Nanobody variants against a thioesterase superfamily protein

Our target was a thioesterase superfamily protein from Alphaproteobacteria.

Here is its sequence: MELHASPEGEVRFFELVIPSLTNHYGTLYGANALHLMGKAAFVCAARYARCPVVMAKADSIEFHKPFRLGEIADIRARVVFRGRSSMTVLVEVEAEDPDAGVSDMALSGRFMMVAVNADGVPTPIPNQAKPEEVTT

And here is the starting nanobody, numbered sequentially: EVQLVESGGGLVQAGGSLRLSCAASGFTVSGENMGWYRQAPGKQRVVVASIMLLDWTFYPDSVKGRFTISRDNAKNTVYLQMNSLKPEDTAVYYCAKIEVVDDDWYYHWGQGTQVTVSS

Modelled complex:
């Protein structure tokens, strides 16, 4: 039965906050923050379901502190709930000051991802052959 | 109030191109799931393109490579570029704002625009 396991099926990304991502105050644009989180949610759901997925909703987006130019975004995404065709992906982003090595929670959000068939219609998540405890 | 107004339909010969426009009001297209659907006489309405957050797009195989969905956030407008049109593409085309609650999909539809592809 044990094929391979991931306790959370977590996906992790690192992104440096550079001038092209910031507003004129030197902090990460809200739209760019959502794009980073959305990419993580998409990859997490696609790997979980092993089929095409779409992002249906972004929910409970919380900005705890601003990201500043030169900080590192440590982005983690994992499936926290699954329905028949839907997945709720929790994305949490910590802001790391690379000089001090200190990280704090900066952003969090929940993304509803939906498995779809070739016609773009919701379809049951087809990964029945793999246990949900799969790790990387 | 959510309103969607499609335009750009018409008669075109096979192999030709059309661009449909969907002007939105009552919401901002950049923050929403949007799609183009079509319905031929006596058939069910089916998706032909969708555009998601981060401008991620989805196309069924029947139109992939021929149709392109896009949006212009400054004009609050969604487009469907249709190339290499075939007579089987003849249908009323509808723009939709898509809201998904779990497994249930809800749509706000425009009035539709007729596309007719002659052989």
């Amino acid at each position: 039965m044990e094929l391979h396991a991931s306790p959370e099926g977590e996906v992790r990304f690192f992104e440096l906050v550079i001038p092209s991502l910031t507003n004129h105050y030197g902090t990460l644009y809200g739209a760019n923050a959502l794009h980073l989180m959305g990419k993580a949610a998409f990859v997490c759901a696609a790997r979980y379901a092993r089929c095409p997925v779409v992002m249906a909703k972004a929910d409970s987006i919380e900005f705890h502190k601003p990201f500043r130019l030169g900080e590192i975004a440590d982005i983690r995404a994992r499936v926290v709930f699954r329905g028949r065709s839907s997945m709720t992906v929790l994305v949490e982003v910590e802001a790391e000051d690379p000089d001090a090595g200190v990280s704090d929670m900066a952003l969090s959000g929940r993304f509803m991802m939906v498995a779809v068939n070739a016609d773009g219609v919701p379809t049951p998540i087809p990964n029945q052959a793999k246990p949900e405890e799969v790790t990387t | 109030e959510v309103q969607l107004v499609e335009s750009g339909g018409g008669l075109v010969q096979a192999g030709g191109s059309l661009r449909l426009s969907c002007a939105a009001s009552g919401f901002t297209v950049s923050g929403e799931n949007m799609g183009w659907y079509r319905q031929a006489p006596g058939k069910q309405r089916v998706v032909v393109a969708s555009i998601m957050l981060l401008d991620w797009t989805f196309y069924p195989d029947s139109v992939k490579g021929r149709f392109t969905i896009s949006r212009d956030n400054a004009k609050n407008t969604v487009y469907l570029q249709m190339n290499s049109l075939k007579p089987e593409d003849t249908a009323v085309y509808y723009c939709a704002k898509i809201e998904v609650v779990d497994d249930d999909w809800y749509y706000h539809w425009g009035q539709g625009t007729q596309v007719t592809v002659s052989s």

Every statement about binding here rests on a computed assessment of predicted structures, with nothing measured.

Let's begin with W105L, in the binder's CDR3, which was expected to give a weaker binder than the starting design. The tryptophan had rested against target V54, V114 and P122. With leucine, the nanobody could not be placed reliably, so we can only infer that the branched side chain covered this nonpolar patch less well.

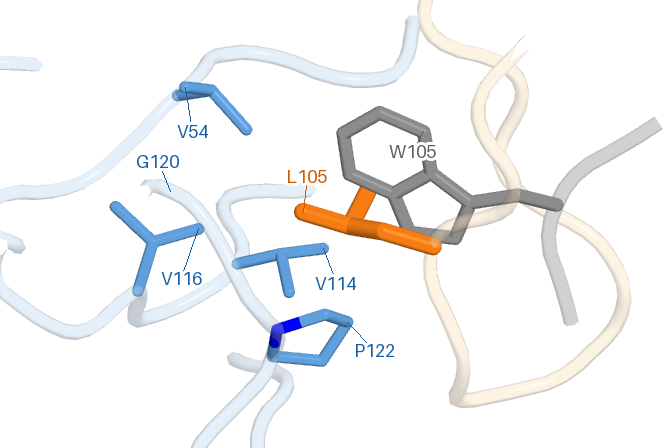
W105L near target V54, V114 and P122, with the old side chain in gray, the new one in orange and target residues in blue. The close-ups each come from a single predicted structure, whose polar contacts are dashed; the discussion ignores those that don't recur across predictions.

Over in CDR2, M52I also made for a weaker predicted binder. Methionine had touched V54 and M55 on a target strand, and the variant had no trustworthy pose. Perhaps a flexible, unbranched chain fitted where isoleucine could not.

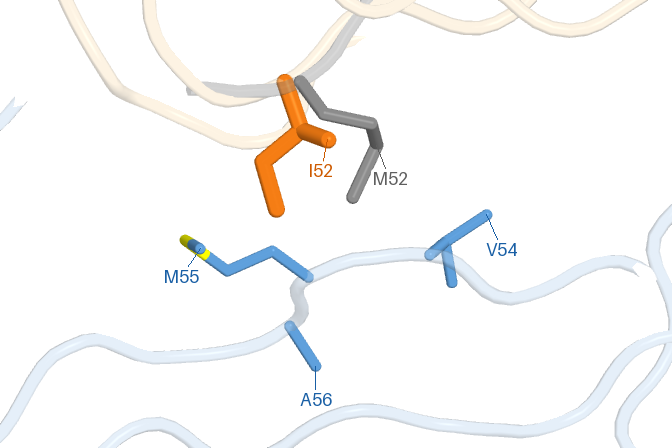
M52I, with the variant laid onto the parent sequence's pose, beside target V54, M55 and A56.

The CDR1 mutation N33V was likewise expected to weaken binding. Asparagine had leaned on target A56 and hydrogen-bonded to its backbone. No dependable complex emerged with valine, perhaps because its side chain cannot make that bond.

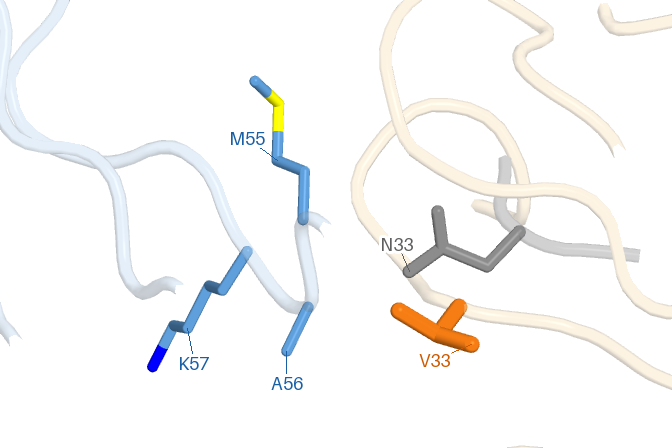
N33V beside target M55, A56 and K57.

Back in CDR3, W105F was expected to be a stronger binder. Phenylalanine kept target V114 and P122 and exchanged V54 for V116. Elsewhere, binder W56 reached target M55, and the backbone of binder D103 gained hydrogen bonds to target R84 and S85. The patch seemed to suit a flat, nonpolar ring, and a compact one may have let the loop settle. This variant became the parent sequence.

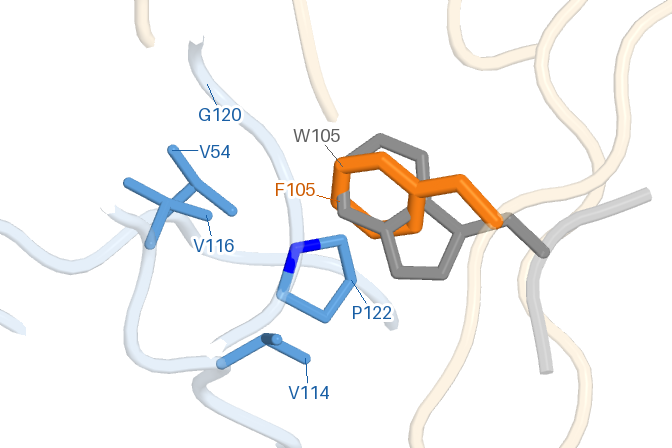
W105F among target V54, V114, V116 and P122.

On that background, the CDR2 mutation L54I gave a weaker predicted binder. Leucine had spanned target L34, on a helix, and M55, on a strand. Isoleucine held on to L34 but touched H35 in place of M55. The two side chains are equal in size, so shape probably made the difference.

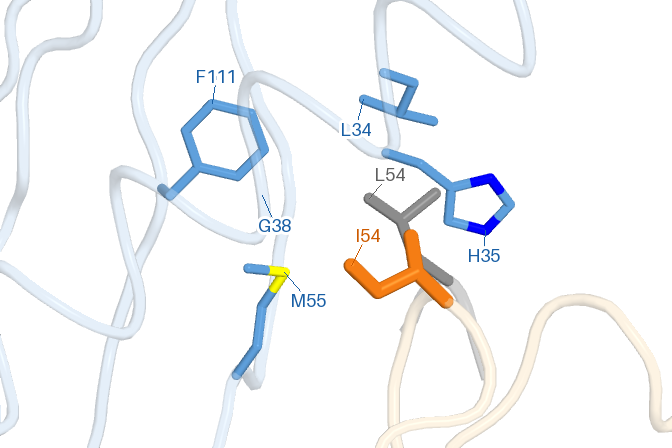
L54I near target L34, H35 and M55.

What about F58T, also in CDR2? Expected binding was about unchanged. Phenylalanine had covered target V54, V116 and G120, whereas threonine only grazed V54. Meanwhile, binder W56 picked up target H35 and binder F105 picked up target V54, although binder L53 lost its packing against target M55. Those shifts may have offset the missing ring. The parent sequence kept F58.

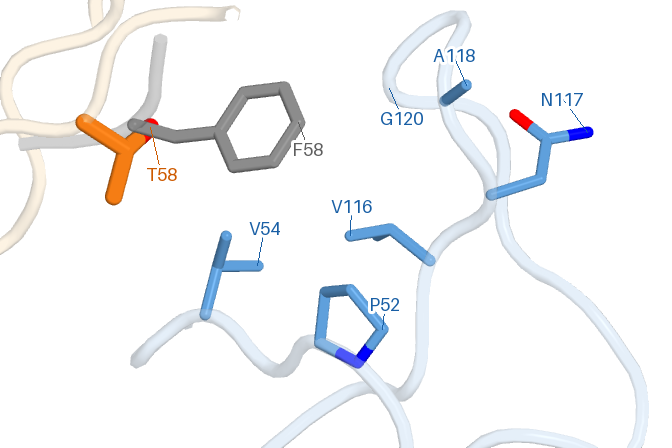
F58T near target V54, V116 and G120.

Lysine at the same position, F58K, was expected to make a far weaker binder. The ring's contacts gave way to a complex too uncertain to read. Since threonine had been tolerated, the likely trouble was a long, charged side chain on a nonpolar surface.

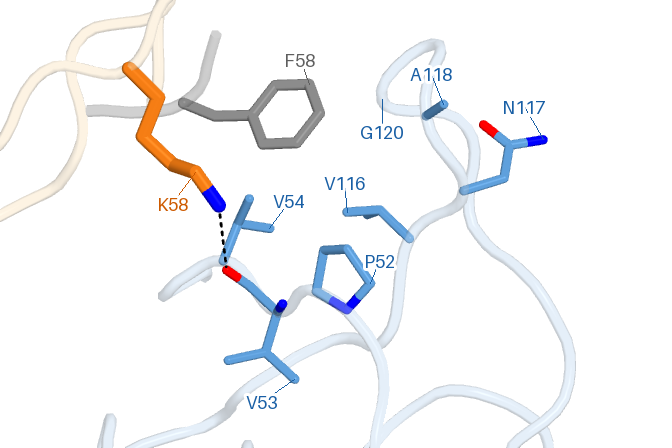
F58K with target V54, V116, G120 and their neighbors.

With D103P in CDR3, predicted binding was also far weaker. The aspartate had been tied into target R84, S85 and S86 by side-chain and backbone hydrogen bonds. Proline has neither a carboxylate nor a backbone NH, which could explain why no reliable pose appeared.

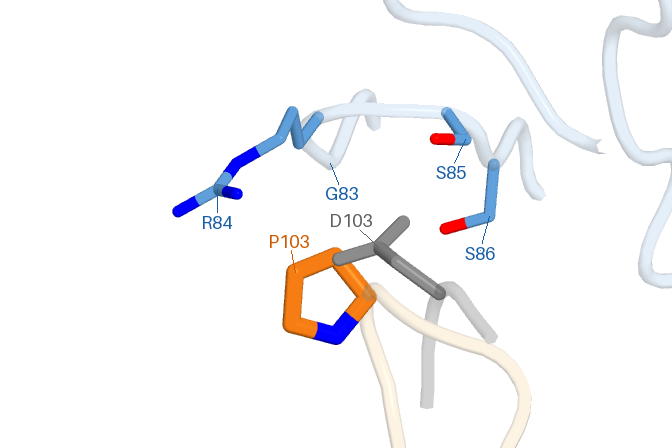
D103P beside target G83, R84, S85 and S86.

D103R was expected to be a much weaker binder too, and its placement was uncertain. Arginine retains the backbone NH, so that alone seemed not to be enough. It would have put a long, positive side chain near target R84, where a short, negative one had apparently fitted well.

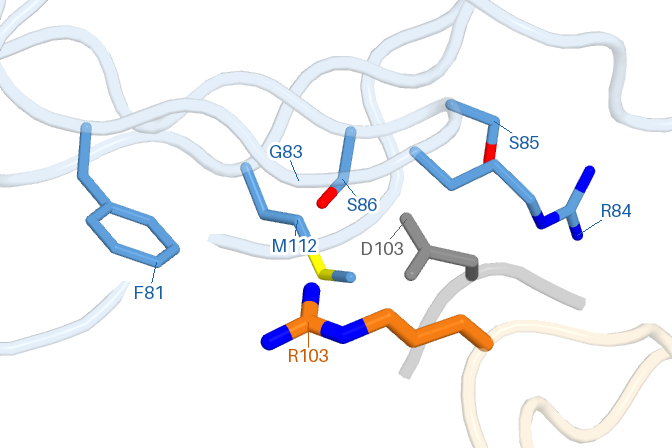
D103R, with the variant superimposed on the parent sequence's pose, near target R84, S85 and S86.

Returning to CDR2, F58A was a weaker binder by prediction. Alanine made no consistent contact where the ring had met target V54, V116 and G120, and binder L54 also lost target M55. A methyl group presumably left the patch uncovered, without the gains seen with threonine.

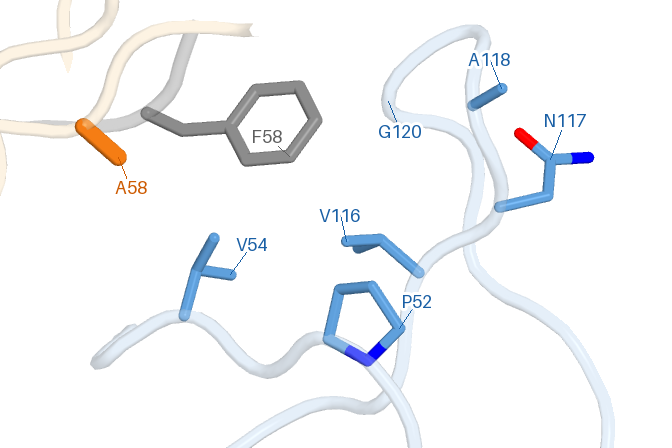
F58A near target V54, V116 and G120.

Nearby in CDR2, W56F was expected to bind more strongly. Phenylalanine touched the same target residues as tryptophan had: G38, K39 and F42 on the helix, and M55 on the strand. Binder D103 even lost a hydrogen bond to the backbone of target S85. The contacts did not explain the gain, though the smaller ring may have fitted more comfortably. The parent sequence now carried W56F/W105F.

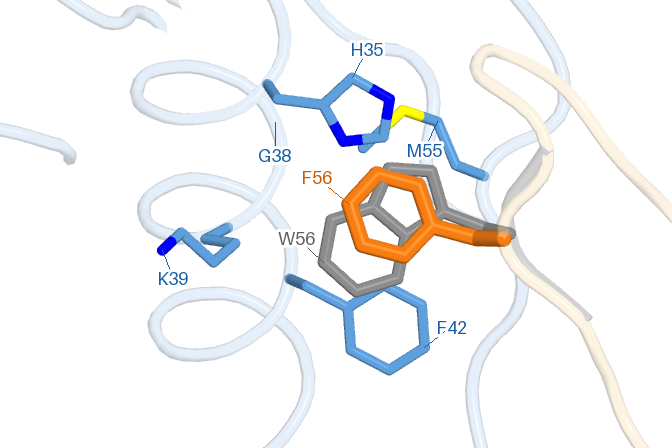
W56F among target G38, K39, F42 and M55.

F58K was then made in this new parent sequence, and once more a far weaker binder was expected. Phenylalanine had still been lying on target V54, V116 and G120, and lysine again left no credible pose, supporting the idea that this patch was a poor home for a positive charge.

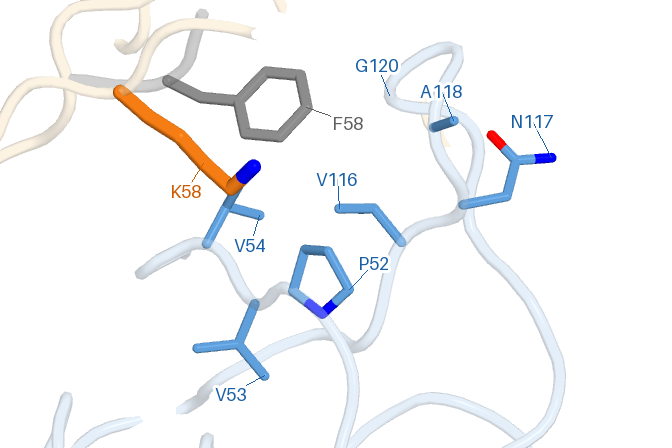
F58K near target V54, V116 and G120.

Removing a CDR2 side chain altogether, with L54G, weakened predicted binding greatly. Leucine had linked target L34 and M55, and without it the nanobody could not be positioned with confidence. Glycine probably left that space empty and may have loosened the loop.

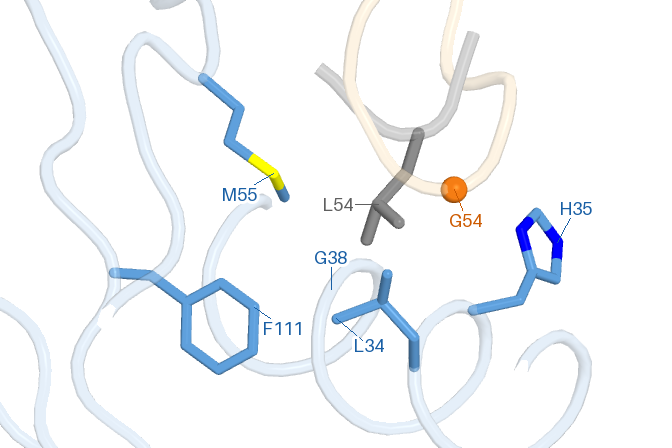
L54G near target L34, H35 and M55.

Methionine there, L54M, was expected to give a weaker binder. Yet it kept target L34 and M55 and added F111, while binder M52 gained target M55. These contacts did not account for the result, though flexible methionine may have fitted less snugly.

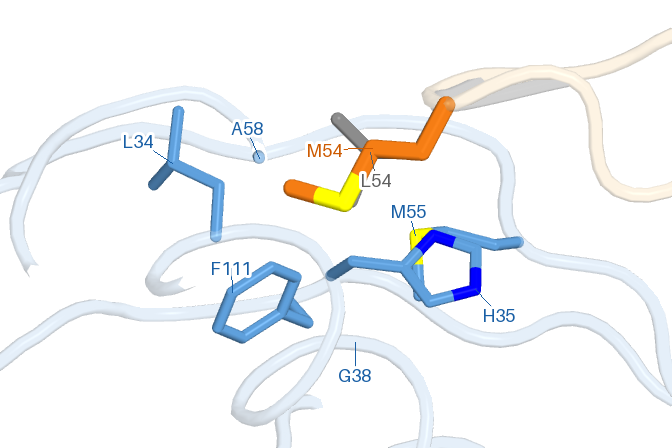
L54M among target L34, M55 and F111.

For L54V, the expectation was a far weaker binder. Valine still touched target M55 but no longer reached L34, and binder L53 lost its backbone-to-backbone hydrogen bond with target M55. Together, the variants here suggested that leucine's reach and branching both mattered.

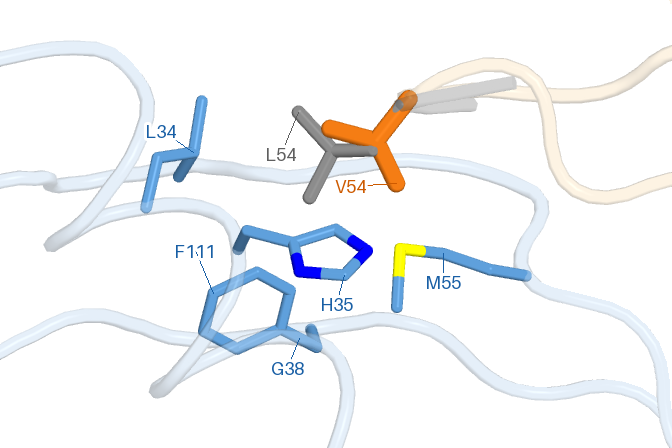
L54V near target L34, M55 and F111.

In CDR3, D103T was expected to bind far more weakly. Aspartate had hydrogen-bonded to target R84, S85 and S86, and threonine yielded no reliable complex. Even a small polar residue was no substitute, which pointed to the carboxylate's charge and geometry.

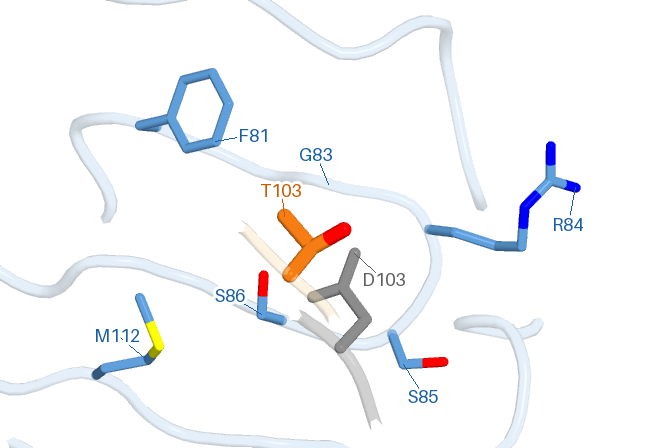
D103T beside target R84, S85 and S86.

The CDR2 mutation L53A was expected to produce a stronger binder. Leucine had touched target M55, K57 and A58. Alanine kept the first two, along with the backbone hydrogen bond to M55, and binder L54 took over target A58. Trimming the side chain may have made room for its neighbor. The mutation joined the parent sequence.

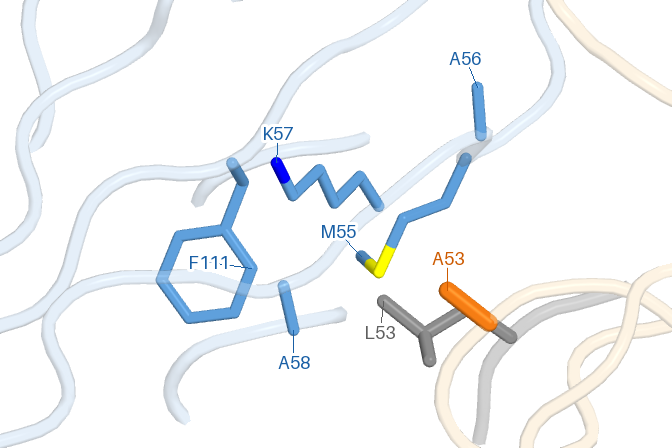
L53A beside target M55, K57 and A58.

F105Y, in CDR3, was expected to be a far weaker binder. Phenylalanine had met target V114 and P122, while tyrosine retained only P122. Binder D103 gained a hydrogen bond to the backbone of target S86 and lost the one from its own backbone to target S85. The added hydroxyl was probably unwelcome on this nonpolar patch.

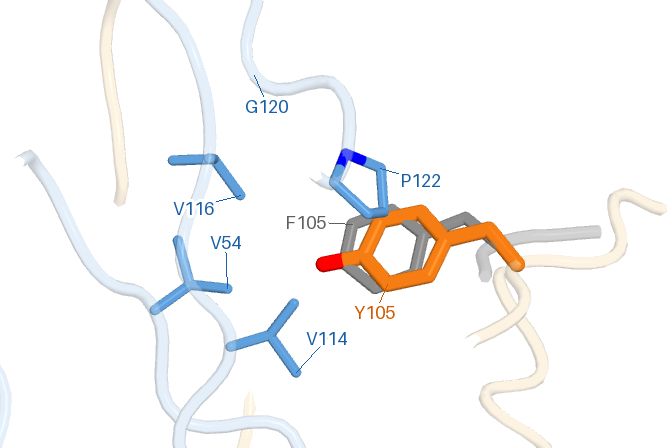
F105Y near target V114, V116 and P122.

The best design overall was L53A/W56F/W105F, which had a confidently predicted interface and was expected to be a far stronger binder than the start.

Here is its sequence: EVQLVESGGGLVQAGGSLRLSCAASGFTVSGENMGWYRQAPGKQRVVVASIMALDFTFYPDSVKGRFTISRDNAKNTVYLQMNSLKPEDTAVYYCAKIEVVDDDFYYHWGQGTQVTVSS

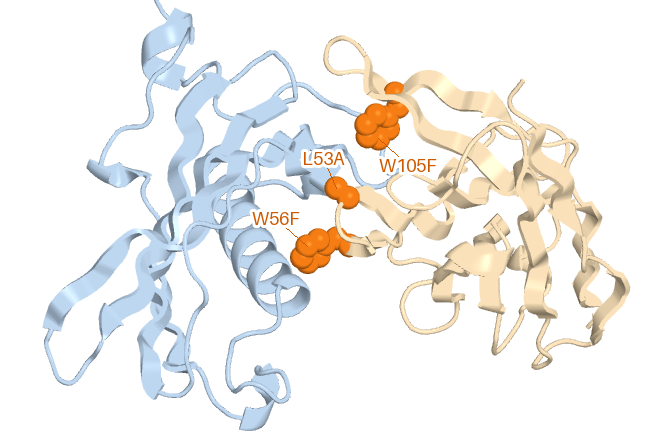
The whole final complex, with the target in pale blue, the binder in pale orange and the L53A/W56F/W105F side chains as orange spheres.

So what did this target want? The predictions favored compact, nonpolar rings at binder position 56, against the target helix, and at 105, against target V114 and P122. They favored leucine at binder 54, spanning target L34 and M55, beside a small residue at binder 53 whose backbone bonded to the target strand. They also favored keeping binder M52 on target V54, along with two polar anchors: binder N33 at the backbone of target A56, and binder D103 at target R84 to S86. Binder 58 accepted phenylalanine or threonine. In the binder, the predictions argued against lysine or alanine at 58, leucine or tyrosine at 105, isoleucine at 52, valine at 33, and every replacement tried for L54 or D103.